The site on this target, a DUF3343 domain-containing protein from Clostridium, is mostly polar: its helices and loops present amides and charges of both signs, with a few isoleucines among them. Covering such a surface strips away water, and the binder, an antibody Fv, has to replace the lost hydrogen bonds.

Target: MDKYYILVFNNTHEAMKAESVCKSEKIKPTMMPTPSYITKSCGISLKVDEIQFKNVKELINNEKFTIKSIYLKDKTSYCEVSI

Starting Fv: VH: QVQLTESGPGLVAPSQSLSITCTVSGFSLSDFSVHWVRQPPGKGLEWLVVIETGGDTYYNSALKSRLSISKDNSKSQVFLKMNSLQTDDTAMYYCARWTLITYWGQGTTLTVSS VL: DIELTQSPATLSVTPGDSVSLSCRASQSIYSYLHWYQQKSHESPRLLIKYASTLESGIPSRFSGSGSGTDFTLSINSVETEDFGMYFCQQSYSYPRTFGGGTKLEIK

In silico complex, binder last:
């Protein structure tokens, strides 16, 4: 029963910056196509495991990279989340 | 609701030190960075310093020898200190949270005068 | 340090006009440019983050565009409450820096 977070971006530069910053912090997010239920966004998203999300949230909150929105995926359900 | 409130001495003599406190509510200092910005009367905004969630700090290049910042997460307080004040340090001093939704305090006025 | 140059310094308009404010960076900051409004005796208010993203609660007549070194804040049909100072600010690198501001005033 794995939960994960989807980081959604406005453009490819944001996605690439986010991946680069995460890798430099020893975090390995998974690049994925943006799910079809998420509209008006870059077609590239990053999947972040629940365990790693606290560390990713800290990077966002310290302005190391930016995102458009975050979704929590839990089995068949999803919702946009605030941090 | 998120709120930041600055508290400082108001009037300070030249060559003395500034010590101002930013008290935050509605969020944890372990989760968000806090910035300090000042604005001299009738002039633009000048970024001073940030303290990040883990305690890392970055300073305005011209002022770094006179600035220090610290925080107490359990008291929800951020402390700004500036040494060797001169009259051109007279300004409104703001603390702010810039991540995601941006919040500014109302500011506190510092006057440096004999 | 990254220098931000705002132009014009003052922009005089009649309510209902549409206007554009310019901010230029001394080097590429990609989309790490933010726009603030400041009215007399108030704290700055964030309008646009990351060049083009409208901050929550900001009217849709405000919009932002640009990337790299050239950025624009647009106000469609200026209202009387929009008069005041506008600042750009970059978050690409430390130290953070602000532009010198543009005053939007009634003609």
């Amino acid at each position: 029963m794995d939960k994960y977070y989807i980081l959604v971006f406005n453009n490819t530069h944001e996605a690439m910056k986010a991946e680069s910053v995460c890798k430099s912090e020893k975090i390995k997010p998974t690049m994925m196509p943006t799910p079809s239920y998420i509209t008006k966004s870059c077609g590239i998203s990053l999947k972040v495991d629940e365990i790693q999300f606290k560390n990713v949230k800290e990077l966002i909150n310290n302005e190391k990279f930016t995102i458009k929105s975050i979704y929590l995926k839990d089995k068949t359900s999803y919702c946009e989340v605030s941090i | 609701q998120v709120q930041l409130t600055e508290s400082g001495p108001g009037l300070v003599a030249p060559s003395q030190s500034l010590s101002i406190t930013c008290t935050v509510s509605g969020f944890s200092l372990s989760d968000f960075s806090v910035h300090w910005v000042r604005q001299p009367p009738g002039k633009g905004l000048e970024w001073l310093v940030v303290i990040e969630t883990g305690g890392d700090t970055y300073y305005n290049s011209a002022l770094k020898s006179r600035l220090s910042i610290s925080k107490d997460n359990s008291k929800s307080q951020v402390f700004l200190k500036m040494n060797s004040l001169q009259t051109d340090d007279t300004a409104m001093y703001y603390c702010a949270r810039w991540t995601l939704i941006t919040y500014w305090g109302q500011g506190t006025t510092l006057t440096v005068s004999s | 340090d990254i220098e931000l140059t705002q132009s014009p310094a003052t922009l005089s308009v009649t309510p209902g006009d549409s206007v554009s404010l310019s901010c230029r960076a001394s080097q590429s900051i990609y989309s790490y440019l933010h726009w603030y409004q400041q009215k007399s005796h108030e704290s700055p208010r964030l309008l646009i983050k990351y060049a083009s993203t409208l901050e929550s609660g900001i009217p849709s007549r405000f919009s932002g565009s640009g990337s790299g070194t050239d950025f624009t804040l647009s106000i469609n049909s200026v209202e009387t409450e929009d008069f005041g100072m506008y600042f750009c600010q970059q978050s690409y690198s430390y130290p953070r820096t602000f532009g010198g501001g543009t005053k939007l005033e009634i003609k």

Numbering runs sequentially along each chain, and antibody residues are labelled heavy or light. Every structure and every effect on binding here is computed, not measured.

## Mutant 1: light Arg96

Light Arg96→Lys alters the CDR-L3 residue that forms a salt bridge with target Glu63. The mutant is predicted to bind less strongly than the starting design, which remains the working design. No reliable pose emerges. Lysine keeps the charge, so arginine's reach and forked guanidinium may be what counts.

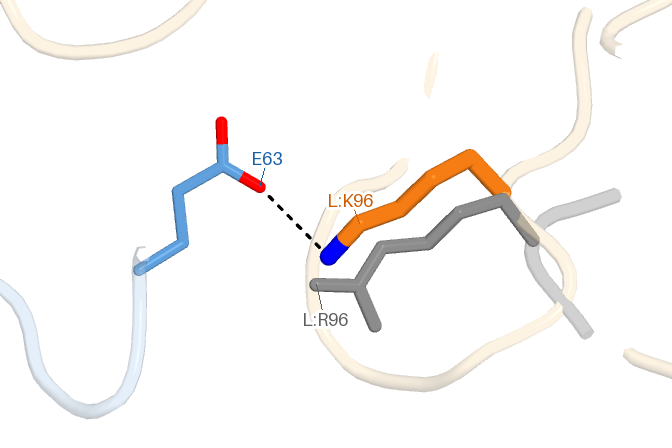
Light Arg96→Lys beside target Glu63, with the old side chain gray, the new one orange and the target blue. Dashes in these pictures mark polar contacts in a single prediction; the text follows the consensus of the predictions, so the two can differ.

## Mutant 2: heavy Glu52

Heavy Glu52→Asp shortens a CDR-H2 side chain that lies against target Asn62 and pairs with Lys64. The substitution seems, in the model, to hurt binding. The complex cannot be placed with confidence; perhaps the shorter acid falls short of the lysine.

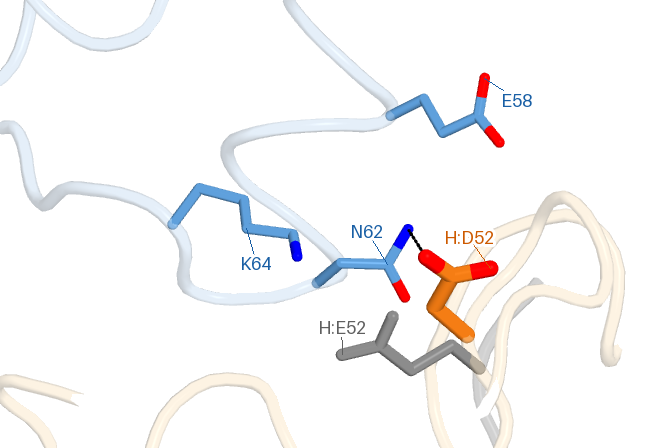
Heavy Glu52→Asp with target Glu58, Asn62 and Lys64.

## Mutant 3: heavy Thr99

Heavy Thr99→Ser removes a methyl from a CDR-H3 residue that rests on target Asn61 and hydrogen-bonds to its backbone. The model expects greatly improved binding, and this becomes the working design. Ser99 hydrogen-bonds to Asn61, heavy Leu100 now reaches target Ile60 and Ile67, and light Tyr50 gains a hydrogen bond to target Thr66. Losing the methyl probably lets the loop settle closer.

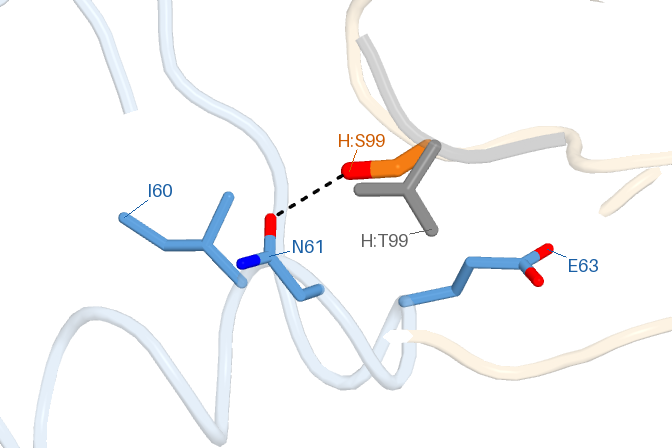
Heavy Thr99→Ser with target Ile60, Asn61 and Glu63.

## Mutant 4: heavy Phe32

Heavy Phe32→Ser takes away the CDR-H1 ring lying against target Asn61. This makes for a much worse predicted binder. Ser32 finds no lasting partner, and the hydrogen bonds from heavy Ser33 to target Asn62 and heavy Ser99 to Asn61 disappear. The ring likely braces its neighbours as well as covering the asparagine.

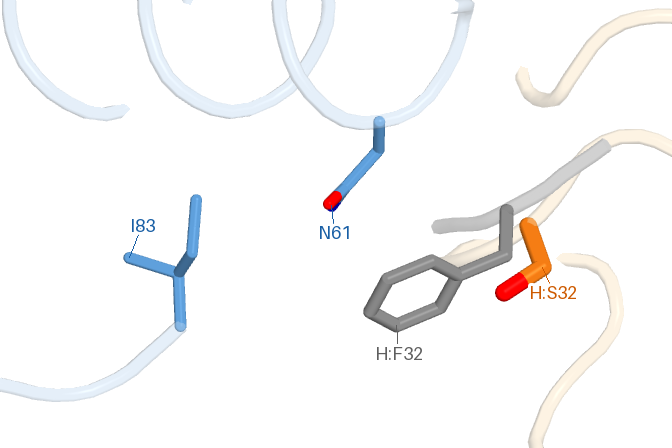
Heavy Phe32→Ser with target Asn61 and Ile83.

## Mutant 5: heavy Asp31

Heavy Asp31→Ala changes a CDR-H1 residue whose backbone hydrogen-bonds to target Asn61. Compared with the working design, it is predicted to reduce affinity. The backbone bond survives, and heavy Ser99 even adds packing against Asn61, so the contacts leave the loss unexplained.

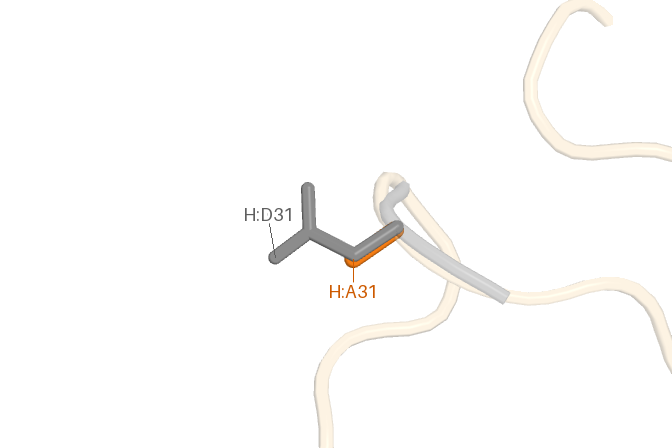
Heavy Asp31→Ala, with no target residue near enough to draw.

## Mutant 6: light Arg96

Light Arg96→Asn puts a short, neutral amide in place of the cation paired with target Glu63. Modelled binding is far weaker than the working design's. As with lysine, there is no trustworthy pose. Asparagine gives up both charge and reach, which may explain the larger penalty.

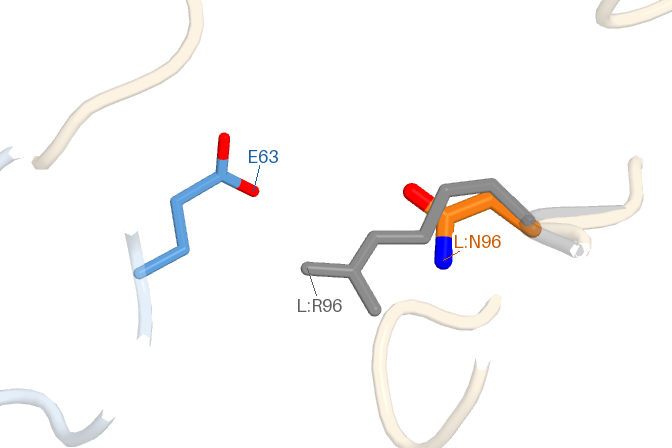
Light Arg96→Asn laid onto the earlier design's pose, with target Glu63.

## Mutant 7: heavy Leu100

Heavy Leu100→Tyr enlarges the CDR-H3 side chain nestled among target Ile60, Ile67 and Ile83. By the computation, this appears to hurt binding. Tyr100 retains only Ile83, and light Tyr50 loses its hydrogen bond to target Thr66. A flat ring with a polar tip probably fits this hydrophobic patch less snugly than leucine.

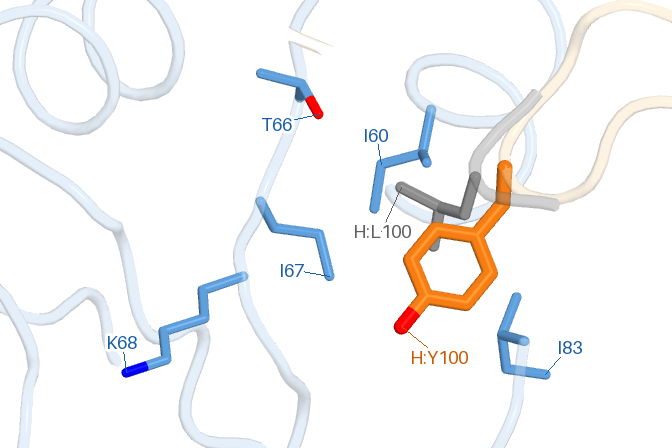
Heavy Leu100→Tyr with target Ile60, Thr66, Ile67, Lys68 and Ile83.

## Mutant 8: heavy Ser33

Heavy Ser33→Val replaces a CDR-H1 hydroxyl that hydrogen-bonds to target Asn62. The model expects diminished binding. Valine presses on Asn62 and Glu63, while the hydrogen bonds from heavy Thr53 to target Glu58 and heavy Ser99 to target Asn61 are lost. Added bulk apparently cannot repay the polar contacts it displaces.

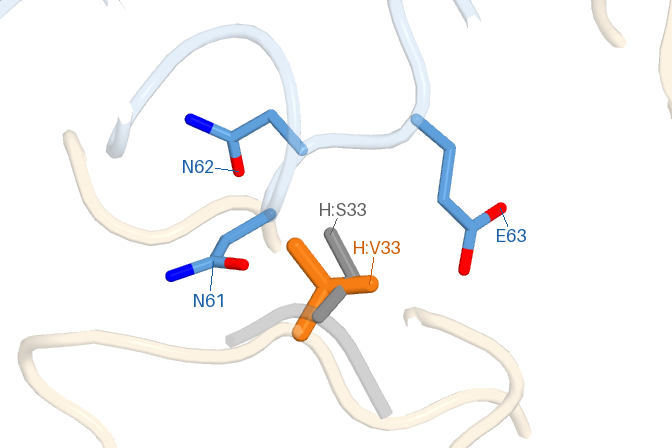
Heavy Ser33→Val with target Asn61, Asn62 and Glu63.

## Mutant 9: heavy Phe32

Heavy Phe32→Tyr adds a hydroxyl to the ring covering target Asn61. The result is a better predicted binder, and it takes over as the working design. The ring still sits on Asn61, so the contacts do not clearly account for the gain, though a hydroxyl may suit these polar surroundings.

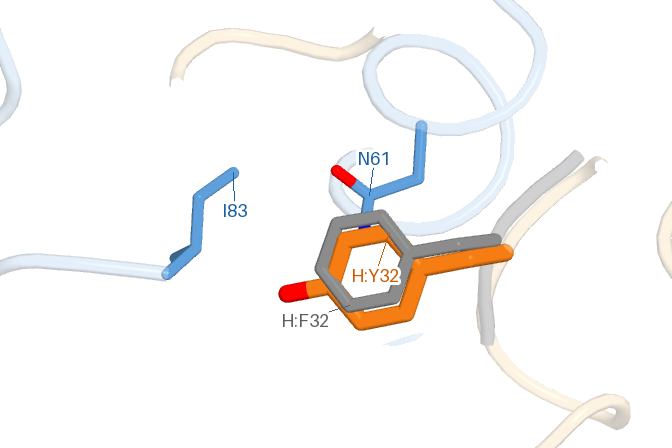
Heavy Phe32→Tyr with target Asn61 and Ile83.

## Mutant 10: light Ser31

Light Ser31→His enlarges a CDR-L1 residue that only grazes target Asn11. It is predicted to lower affinity. His31 packs against and hydrogen-bonds to target Glu14, but light Tyr32 loses its hydrogen bond to target His13. The new contact seems to cost a more useful one.

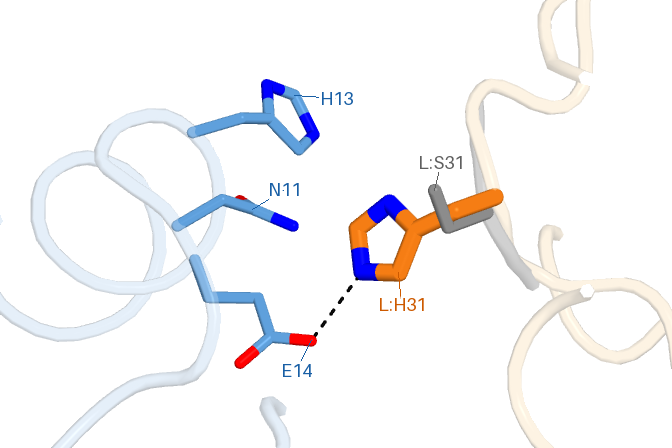
Light Ser31→His with target Asn11, His13 and Glu14.

## Mutant 11: heavy Glu52

Heavy Glu52→Gly deletes the side chain that meets target Asn62 and Lys64. The mutant is computed to bind far less strongly than the working design, and its pose is uncertain. Taken with the aspartate result, this suggests that both the acid and its length matter.

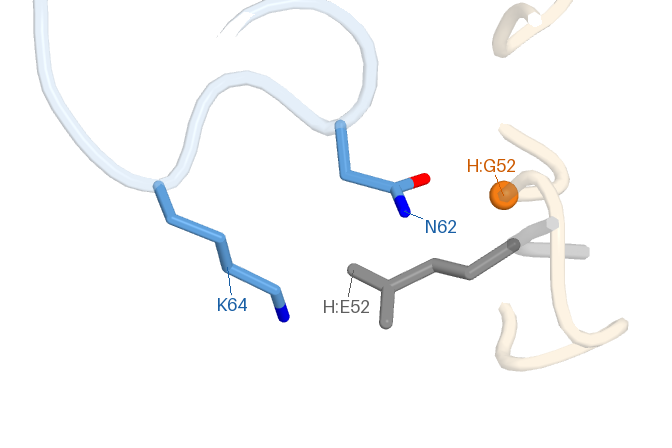
Heavy Glu52→Gly with target Asn62 and Lys64.

## Mutant 12: heavy Gly54

Heavy Gly54→Arg adds a long cation where CDR-H2 just brushes target Glu58. The modelling suggests that it helps binding, so it joins the working design. Arg54 lies along Glu58 and forms a salt bridge with it, plausibly supplying a countercharge that this helical glutamate lacked.

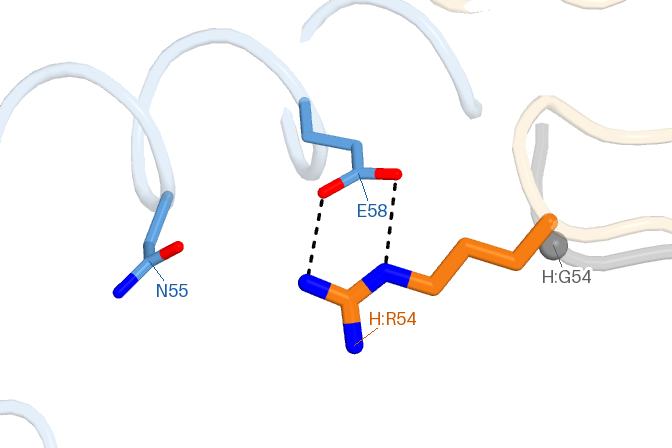
Heavy Gly54→Arg with target Asn55 and Glu58.

## Mutant 13: heavy Ser33

Heavy Ser33→Asp puts a carboxylate in place of the hydroxyl bonded to target Asn62. Expected binding is sharply diminished. Asp33 pairs with target Lys64, but the pose shifts: heavy Asp31 and Tyr32 let go of target Asn61, and heavy Glu52 ends up near the like charge of target Glu25. The new salt bridge probably does not cover the cost of that rearrangement.

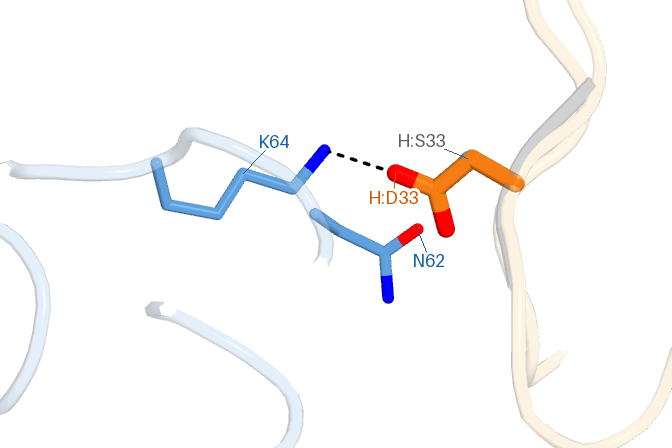
Heavy Ser33→Asp with target Asn62 and Lys64, the old binder laid onto the new pose.

## Mutant 14: heavy Ser33

Heavy Ser33→Thr keeps the hydroxyl that serves target Asn62 and adds a methyl. This gives a worse binder in the prediction. Thr33 packs on Asn62 but hydrogen-bonds to target Glu63 instead, suggesting that even one extra methyl redirects the hydroxyl.

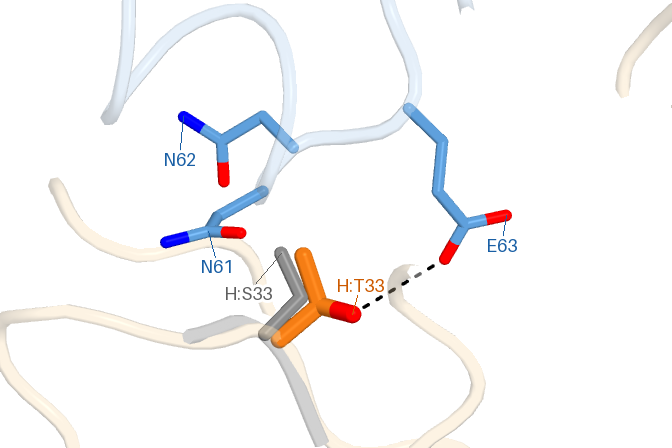
Heavy Ser33→Thr with target Asn61, Asn62 and Glu63.

## Mutant 15: heavy Ser33

Heavy Ser33→Arg exchanges that small partner of target Asn62 for a long cation. It is predicted to reduce affinity substantially, and no convincing pose is found. Valine, aspartate, threonine and arginine are all larger than serine, so space here is probably tight, with charge an added liability.

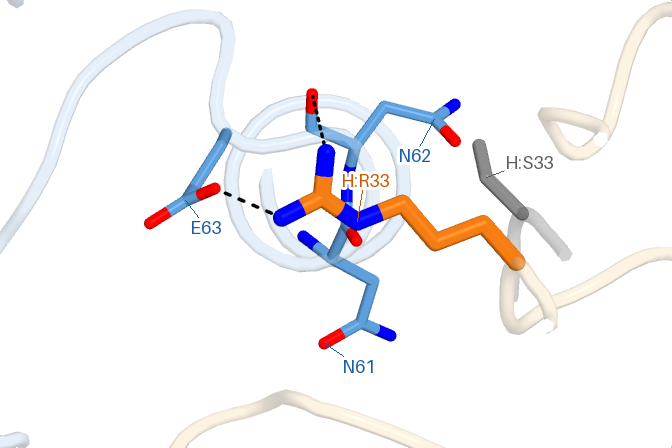
Heavy Ser33→Arg with target Asn61, Asn62 and Glu63.

## Mutant 16: heavy Thr53

Heavy Thr53→Gly removes a CDR-H2 side chain that packs against and hydrogen-bonds to both target Glu58 and Asn62. Predicted binding is weaker than the working design's. Gly53 keeps only the backbone bond to Asn62. CDR-H1 picks up other hydrogen bonds, but these apparently cannot replace threonine's bridge between the two target residues.

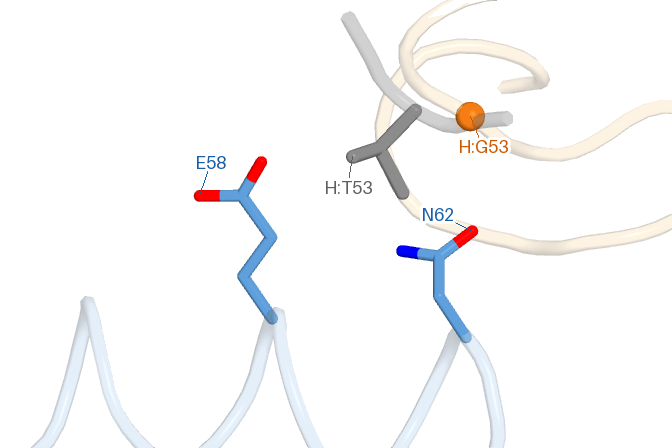
Heavy Thr53→Gly with target Glu58 and Asn62.

## Mutant 17: light Tyr50

Light Tyr50→Glu swaps the CDR-L2 ring resting on target Thr66 for an acid. In the model, this looks harmful to binding. Glu50 touches target Asn10 and Thr66 but sits near Glu14, and heavy Leu100 loses target Ile60 and Ile83. Repulsion and poorer hydrophobic packing may both contribute.

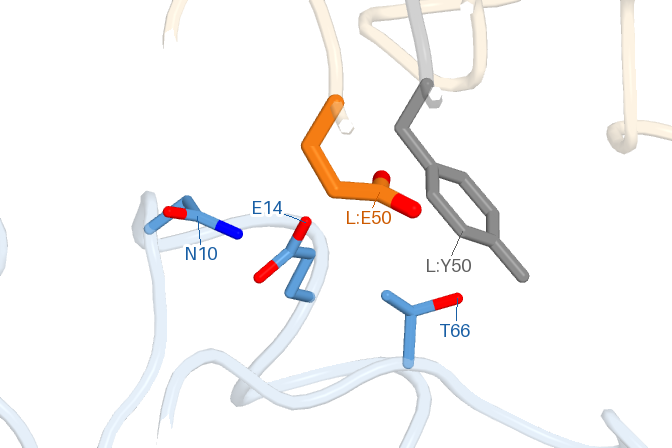
Light Tyr50→Glu with target Asn10, Glu14 and Thr66.

## What this target wants

The best design is mutant 12, which carries heavy Phe32→Tyr + Gly54→Arg + Thr99→Ser. It is predicted to bind far better than the start, with a confidently modelled interface.

Final Fv: VH: QVQLTESGPGLVAPSQSLSITCTVSGFSLSDYSVHWVRQPPGKGLEWLVVIETRGDTYYNSALKSRLSISKDNSKSQVFLKMNSLQTDDTAMYYCARWSLITYWGQGTTLTVSS VL: DIELTQSPATLSVTPGDSVSLSCRASQSIYSYLHWYQQKSHESPRLLIKYASTLESGIPSRFSGSGSGTDFTLSINSVETEDFGMYFCQQSYSYPRTFGGGTKLEIK

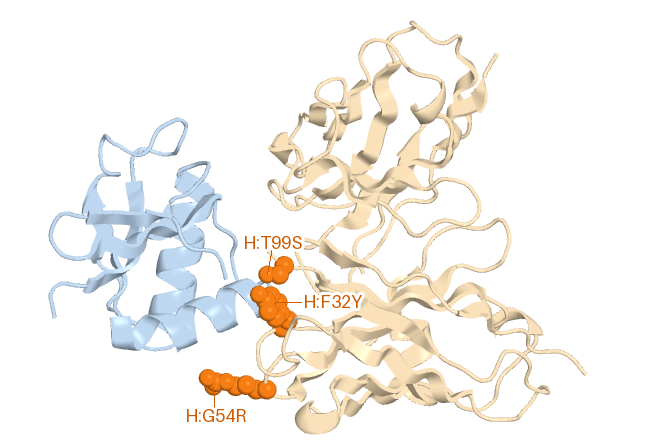
The final complex, target pale blue and binder pale orange, with the side chains that differ from the start as orange spheres.

The predictions favor a binder centred on the target's stretch from Glu58 to Lys64, with long countercharges for its charged residues: heavy Arg54 for Glu58, light Arg96 for Glu63 and heavy Glu52 for Lys64. Heavy His35 also hydrogen-bonds to Glu63.

Around target Asn61 and Asn62 they favor small hydroxyls, namely serine at heavy 33 and 99 and threonine at heavy 53, with aspartate retained at heavy 31. Heavy 32 does best with tyrosine, which in the final model covers Asn61 and hydrogen-bonds to the backbone of target Ile83. Leucine at heavy 100 suits the isoleucine patch, while light Tyr30 and Tyr32 meet target His13 and light Tyr50 covers target Thr66.

The predictions argue against shortening the charged side chains at heavy 52 and light 96, enlarging heavy 33 or light 31, removing the ring at heavy 32, putting tyrosine at heavy 100, or bringing an acid close to target Glu14. A new contact is expected to help little if it dislodges those already in place.